Biochemist: The target is a YwqJ-related putative deaminase from Pseudomonas, possibly just one domain of it: MTVTVDALIRVADGEKRRGRMSGAASELNVKNRFFWGVSSFEHPVHQMVQDALSRVPSGTRAPWHGWCAEVSCLSQSFDDSVDPDGGAIRTINIGGSGKGHGKLKKPCTSCDVLLKDLGVNHA

The starting nanobody is: DVQLQESGGGSVQAGGSLTLSCTASGLNFRYNILGWYRQAPGKERELIATIASNGFTYYKDSVQGRFIITRDNTGDNTKSTVTLQMNRLKPEDTAVYYCNTGEEGDEEQTWGQGTRVTVSS

Co-folded model of the target and the binder:
């Protein structure tokens, strides 16, 4: 079953229930294969994503370079041998971040470059 | 209130080493990125190193290989210590060094008071 909108909101709600007051959650869709991630994730980052992160110009990098919710999604897609090229990603705020819980947010400056490098569209 | 306190600054000859420390408290640091910025006289504050709870680190190119950032959180993540080991120091590293914390989605970052590092030729 594919539950894109509800699933992303549920991920953010889950983080909030665990006491998280800020952050972001992302959903990556690659030909109806879905990956969900949160910012400041604790899993390793796949080498393909690490390489792409190293190509982001240093003057463009956000302070949290490498810890974006989008990075988590991308890392998981490569872990499952799914090339994210042509995929679509949506990112929402957790807690009091940005425009408020569950509200759509744009990629940070690091992930804006990263997504373009890997051929992923964002909302 | 988030509290950040830097220490370890001082004067050293070129080629020397210093270790900076920052104690952070006042929120759950499980999700916060901890890092170091520096500001040389007449220059803008610049990011030099960061570290996340997952161990992933970032270094500015000019300090890569010379500086090492590490962190240690208390078991409940209410306190964190971040350390910057600075090796093979150069006069260009002379600056006030600031500890910083934040996470994606924050509109504001929290800063420490700063610790001065002077590297003599």
């Amino acid at each position: 079953m594919t539950v894109t909108v509800d699933a992303l909101i549920r991920v953010a709600d889950g983080e909030k229930r665990r006491g998280r007051m800020s952050g972001a959650a992302s959903e990556l869709n690659v030909k109806n294969r879905f990956f969900w991630g949160v910012s400041s994730f604790e899993h390793p980052v796949h080498q393909m994503v690490q390489d792409a992160l190293s190509r982001v110009p240093s003057g463009t990098r956000a302070p949290w370079h490498g810890w974006c919710a989008e990075v988590s999604c991308l890392s998981q897609s490569f872990d499952d041998s799914v090339d994210p090229d042509g995929g679509a990603i949506r990112t929402i705020n957790i807690g009091g971040s940005g425009k408020g819980h569950g509200k759509l947010k744009k990629p940070c400056t690091s992930c804006d470059v990263l997504l373009k490098d890997l051929g992923v569209n964002h909302a | 209130d988030v509290q950040l306190q830097e220490s370890g600054g001082g004067s050293v000859q070129a080629g020397g080493s210093l270790t900076l420390s920052c104690t952070a408290s006042g929120l759950n640091f499980r999700y916060n990125i901890l890092g170091w910025y520096r500001q040389a006289p007449g220059k803008e504050r610049e990011l030099i190193a960061t570290i996340a709870s997952n161990g992933f680190t970032y270094y500015k190119d000019s300090v890569q290989g010379r500086f090492i950032i590490t962190r240690d959180n208390t078991g409940d993540n209410t306190k964190s210590t971040v350390t910057l080991q600075m090796n093979r120091l150069k006069p260009e590293d002379t600056a006030v060094y600031y500890c910083n914390t934040g996470e994606e989605g924050d509109e504001e970052q929290t800063w420490g008071q700063g610790t001065r590092v002077t590297v003599s030729s």

Structural biologist: All structures and substitution effects here are inferred from computer predictions, not measured.

Biochemist: Numbering sequentially along each chain, what does Tyr58Phe in the nanobody's CDR2 do?

Structural biologist: It is predicted to be advantageous. Tyr58 only grazes the target's Arg61 and His65, whereas Phe58 rests against target Trp67, although binder Glu104 loses touch with target Ser39. Shedding the hydroxyl probably suits this aromatic patch. The variant becomes the parent sequence.

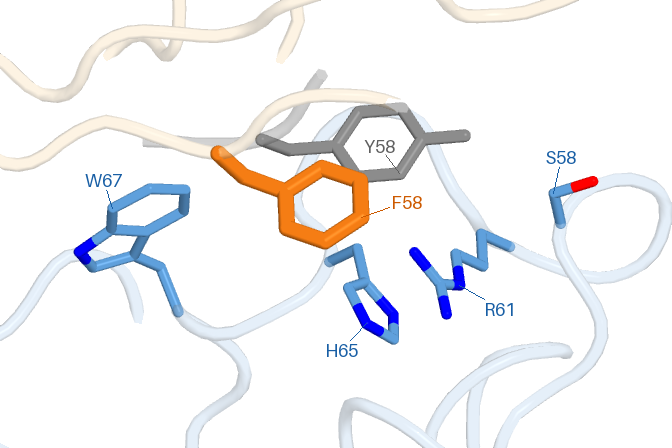
Tyr58Phe near target Arg61, His65 and Trp67, with the old side chain gray, the new one orange and target residues blue. In every panel, a dashed line is a polar contact in that particular model; some don't hold up in repeat predictions, and the text doesn't count them.

Biochemist: What about Ile33Pro in CDR1 with Asn54Trp in CDR2?

Structural biologist: Predicted affinity falls sharply. Ile33 lies against the target's Trp64 and Trp67, while Asn54 just brushes its Phe41 and Glu42. The variant cannot be placed reliably, so lost hydrophobic contact and added bulk are both only suspects.

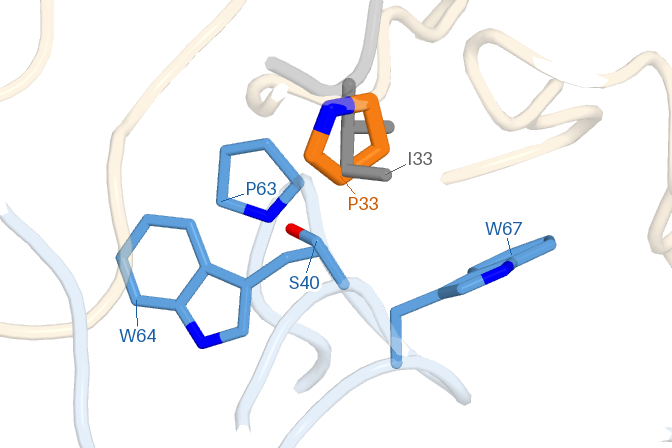
Ile33Pro with target Pro63, Trp64 and Trp67.

Biochemist: And Thr57Asp in CDR2 with Gly105Val in CDR3?

Structural biologist: The pair comes out behind in the prediction. Thr57 hardly reaches target Trp67, but the backbone of Gly105 hydrogen-bonds to target Ser97 and Gly98. A branched side chain might disturb that, though the variant's position is too uncertain to tell.

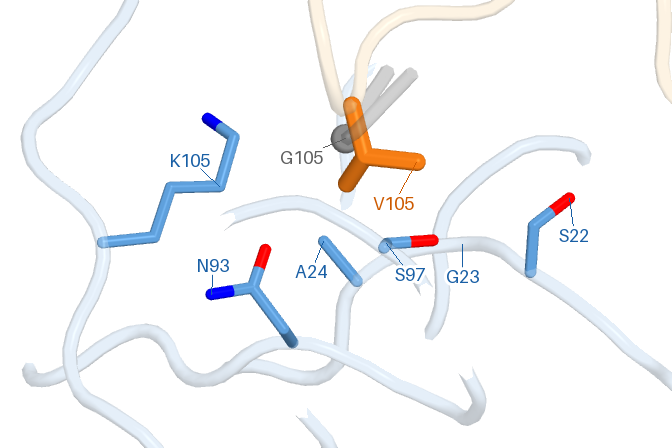
Gly105Val with target Ser22, Ser97 and Lys105.

Biochemist: How do Thr50Asp and Phe56Leu fare in CDR2?

Structural biologist: They are predicted to be damaging. Thr50 skims the target's Pro63 and Trp67, and Phe56 leans on its Pro44 and Trp67. Burying a charge at 50 could be costly, but there is no dependable model of the new contacts.

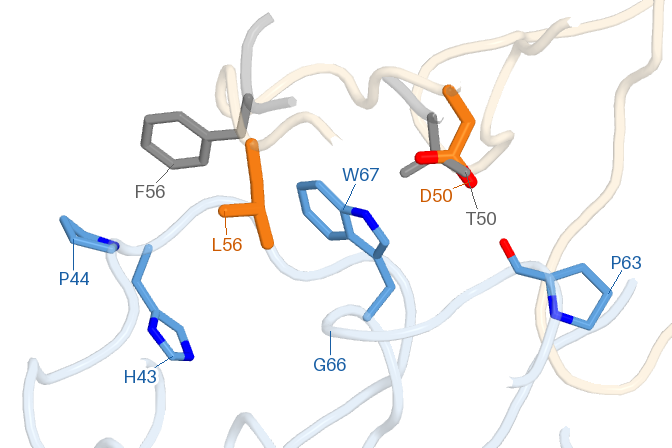
Phe56Leu and Thr50Asp with target Pro44, Pro63 and Trp67.

Biochemist: Suppose the binder takes Tyr31Pro in CDR1 and Phe58Leu.

Structural biologist: Predicted affinity drops. Tyr31 sits against target Arg20 and Ser40, with a backbone hydrogen bond to the latter, and Phe58 meets target Trp67. Both rings disappear and the binding mode becomes uncertain, so either loss could matter.

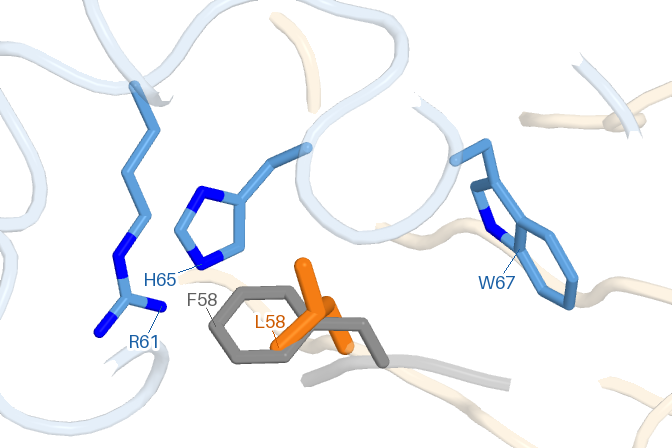
Phe58Leu with target Arg61, His65 and Trp67.

Biochemist: What happens with Phe58Trp plus Glu103Asp in CDR3?

Structural biologist: This variant trails the parent sequence in the prediction. Trp58 only glances off target His65 and Trp67, suggesting a poorer fit than phenylalanine. The shorter Asp103 keeps the salt bridge to target Arg20, but trades contacts with target Ser22 and Gly23 for hydrogen bonds to Ser39 and Ser40. Their effects cannot be separated.

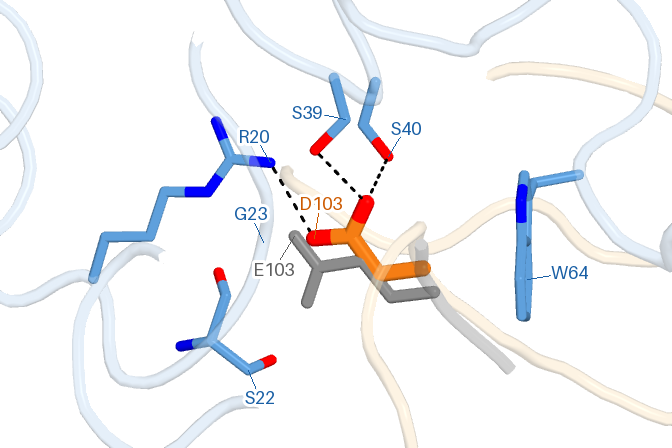
Glu103Asp with target Arg20, Ser22, Ser39 and Ser40.

Biochemist: And Ala52Leu in CDR2 together with Gly105Phe?

Structural biologist: The prediction puts them far behind. Ala52 nestles against target Trp67, and Gly105 bonds to target Ser97 and Gly98 through its backbone. Either spot may lack room for a larger residue, but no convincing complex emerges.

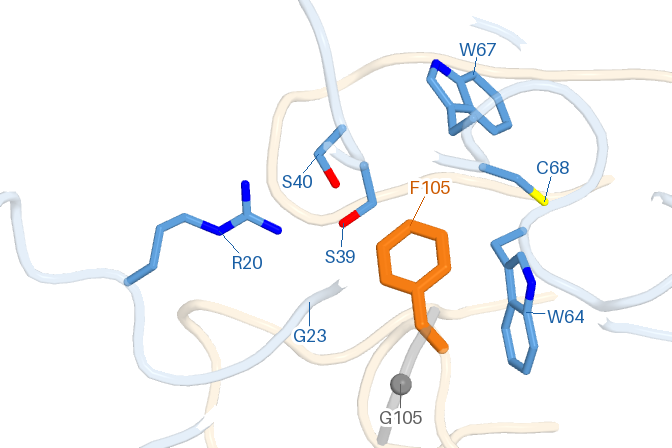
Gly105Phe with target Arg20, Trp64 and Trp67.

Biochemist: What does Phe56Asp do by itself?

Structural biologist: It is predicted to be tolerated, with little change. Asp56 still contacts target Trp67 but gives up Pro44. Binder Tyr37 loses target Pro63, while Glu103 gains a hydrogen bond to target Gly23 and Glu104 regains Ser39. The ring seems dispensable, but the parent sequence stays.

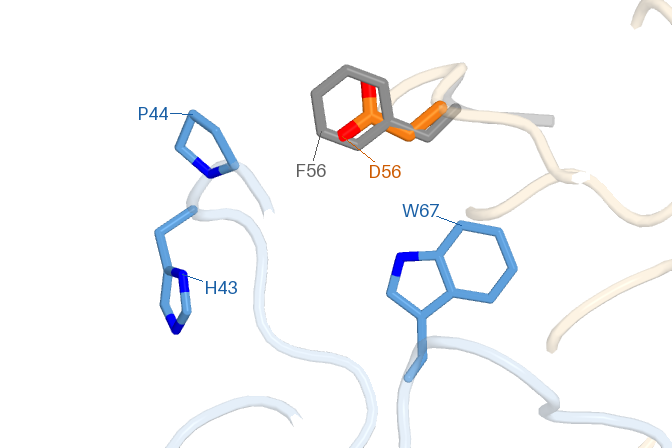
Phe56Asp with target His43, Pro44 and Trp67.

Biochemist: And Asn54Gly alone?

Structural biologist: Predicted affinity holds about level. Asn54 has only faint contact with target Phe41 and Glu42, and glycine still skims Glu42, with small adjustments elsewhere. This side chain apparently contributes little, and the substitution is not kept.

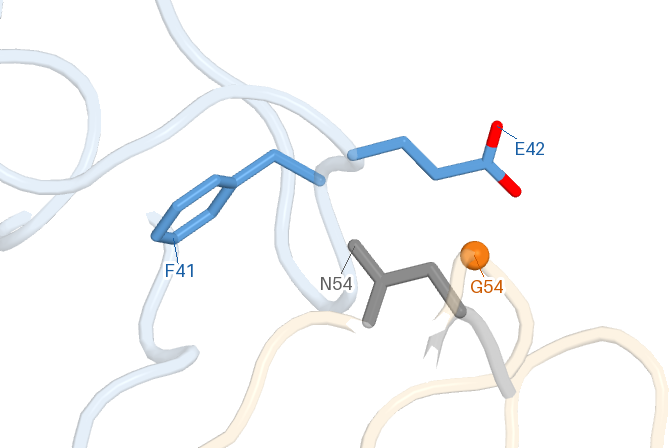
Asn54Gly with target Phe41 and Glu42.

Biochemist: How about Arg30Ala in CDR1 with Glu107Tyr in CDR3?

Structural biologist: Together they are predicted to be damaging. Arg30 forms a salt bridge with target Glu42, and Glu107 touches target Gly98. Alanine cannot keep that charge pair, but with the variant's placement in doubt, the tyrosine could equally be responsible.

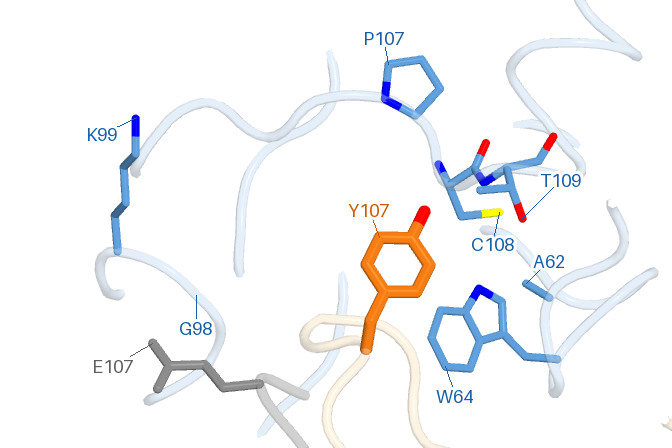
Glu107Tyr, laid onto the parent sequence's pose, with target Trp64, Gly98 and Lys99.

Biochemist: What comes of Thr50Pro with Glu103Gln?

Structural biologist: Predicted affinity rises greatly. Where threonine made marginal contact, Pro50 fits against target His65 and Trp67, and proline's nonpolar ring often pairs well with aromatics. Gln103 gives up the salt bridge to target Arg20 but still hydrogen-bonds to Ser22. Binder Glu104 also picks up target Ser39. Neither substitution can take sole credit, and both enter the parent sequence.

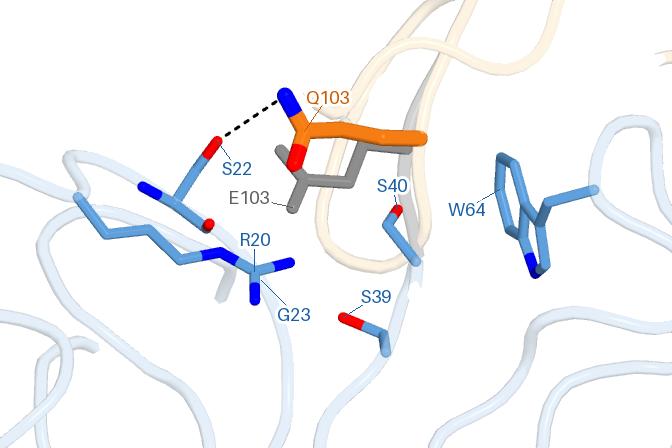
Glu103Gln with target Arg20, Ser22 and Gly23.

Biochemist: On that background, what about Phe58Trp with Glu104Phe in CDR3?

Structural biologist: They are predicted to be severely damaging. Glu104 reaches among the target's Ala24, Ser39, Trp64 and Cys68, hydrogen-bonding to the Ala69 backbone and pairing with Lys105, despite nearby Glu70. Phenylalanine keeps some packing but neither polar link. Phe58 by now touches target Gln50, Leu53, His65, Gly66 and Trp67, whereas Trp58 meets only Arg61 and His65. The whole binder shifts.

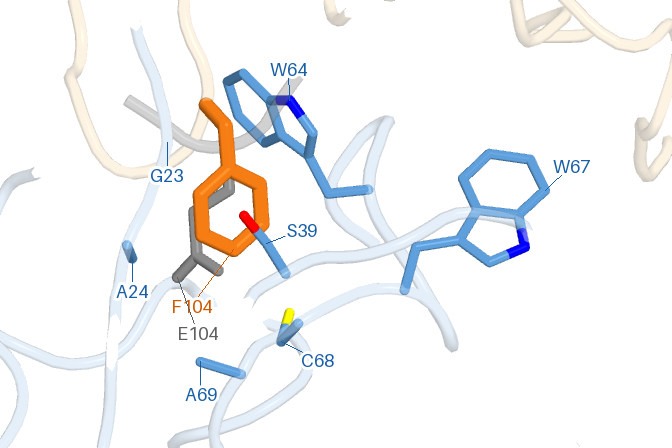
Glu104Phe with target Ala24, Ser39, Trp64 and Ala69.

Biochemist: And Phe56Tyr with Glu104Gly?

Structural biologist: Predicted affinity again falls steeply. Tyr56 preserves the contact with target Trp67, but Gly104 loses the salt bridge, the hydrogen bond and most of the packing. The binder moves, pulling Tyr31 off target Ser40 and Ile33 off Trp67. Both rounds suggest that Glu104 is an anchor, though neither isolates it.

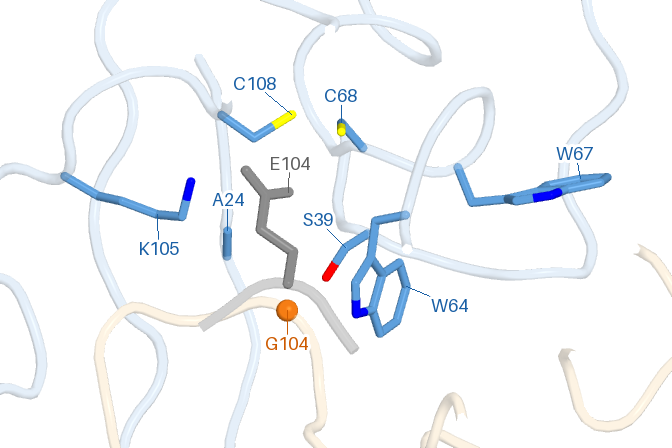
Glu104Gly with target Ala24, Trp64, Cys68 and Lys105.

Biochemist: What does Gln103Glu do alongside Gly105Pro?

Structural biologist: The pair comes out far behind in the prediction. In the parent sequence, Gln103 hydrogen-bonds to target Ser22, and Gly105 lies lightly against target Ser97 and Gly98. The variant has no trustworthy docking. Glutamate was compatible with this site earlier, so I suspect proline's restricted backbone, without proof.

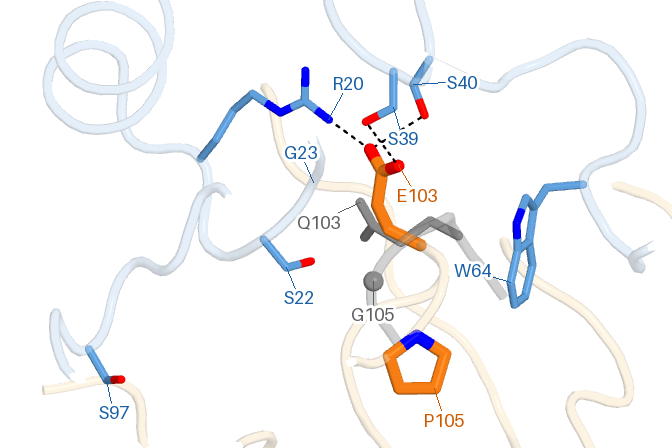
Gln103Glu and Gly105Pro with target Arg20, Ser22 and Ser97.

Biochemist: And Tyr31Asp with Pro50Val?

Structural biologist: A large loss of affinity is predicted. This removes the tyrosine ring from target Arg20 and Ser40, and the proline ring from target His65 and Trp67. Either could matter, and the modelled complex is too uncertain to say which.

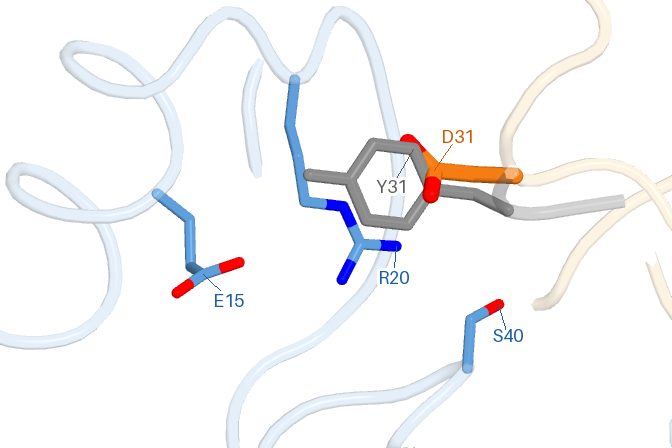
Tyr31Asp with target Glu15, Arg20 and Ser40.

Biochemist: What about Phe56Asp with Gln109Met in CDR3?

Structural biologist: That comes out ahead in the prediction, and both are kept. Asp56 contacts target Trp67 as phenylalanine did. Gln109 touches target Pro63, while Met109 reaches Trp64 too, plausibly because a flexible, nonpolar chain suits those rings. Phe56Asp alone was neutral, which points to methionine, though that was on an earlier parent sequence.

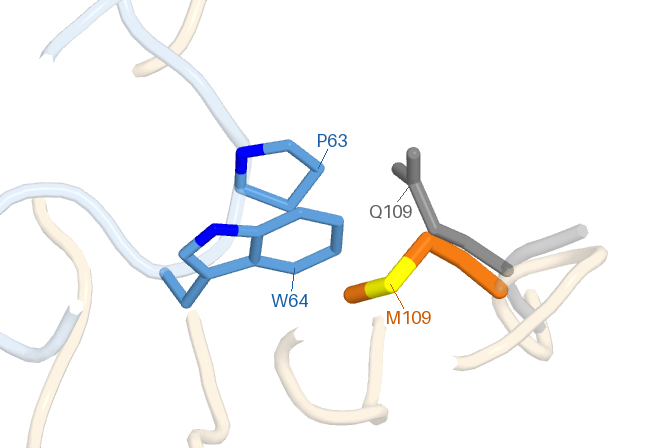
Gln109Met with target Pro63 and Trp64.

Biochemist: Which design is best overall?

Structural biologist: This latest one, carrying Thr50Pro, Phe56Asp, Tyr58Phe, Glu103Gln and Gln109Met. It is predicted to be far ahead of the start, with a confidently modelled interface: DVQLQESGGGSVQAGGSLTLSCTASGLNFRYNILGWYRQAPGKERELIAPIASNGDTFYKDSVQGRFIITRDNTGDNTKSTVTLQMNRLKPEDTAVYYCNTGQEGDEEMTWGQGTRVTVSS

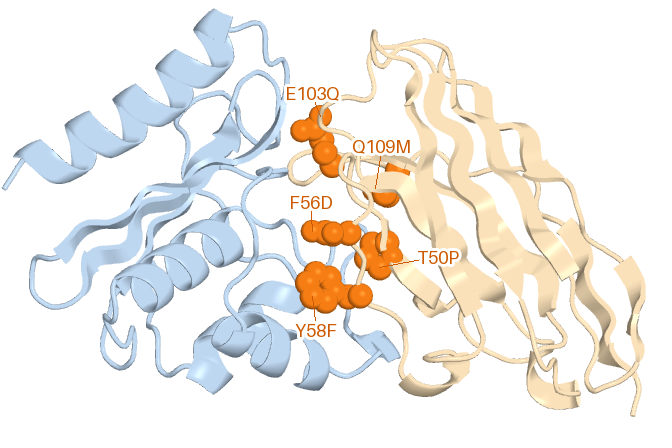
The final complex, with the target pale blue, the binder pale orange and the side chains that differ from the start as orange spheres.

Biochemist: So what does this target want from a binder?

Structural biologist: The predictions favor close, nonpolar contact with the target loop from Pro63 to Trp67. Binder Ile33, Pro50, Ala52 and Phe58 gather around Trp67, while Tyr37 meets Pro63 and Met109 covers Pro63 and Trp64. On the polar side, they favor glutamate at 104 for target Lys105 and the Ala69 backbone, a hydrogen-bonding glutamine at 103 for target Ser22 and Arg20, and tyrosine at 31 against target Arg20 and Ser40. Positions 54 and 56 look more forgiving, accepting glycine and aspartate respectively.

The predictions argue against replacing Glu104, Gly105 or Tyr31, putting proline at 33, enlarging Ala52, or swapping Phe58 for leucine or tryptophan. Those warnings all come from paired substitutions, so each is tentative.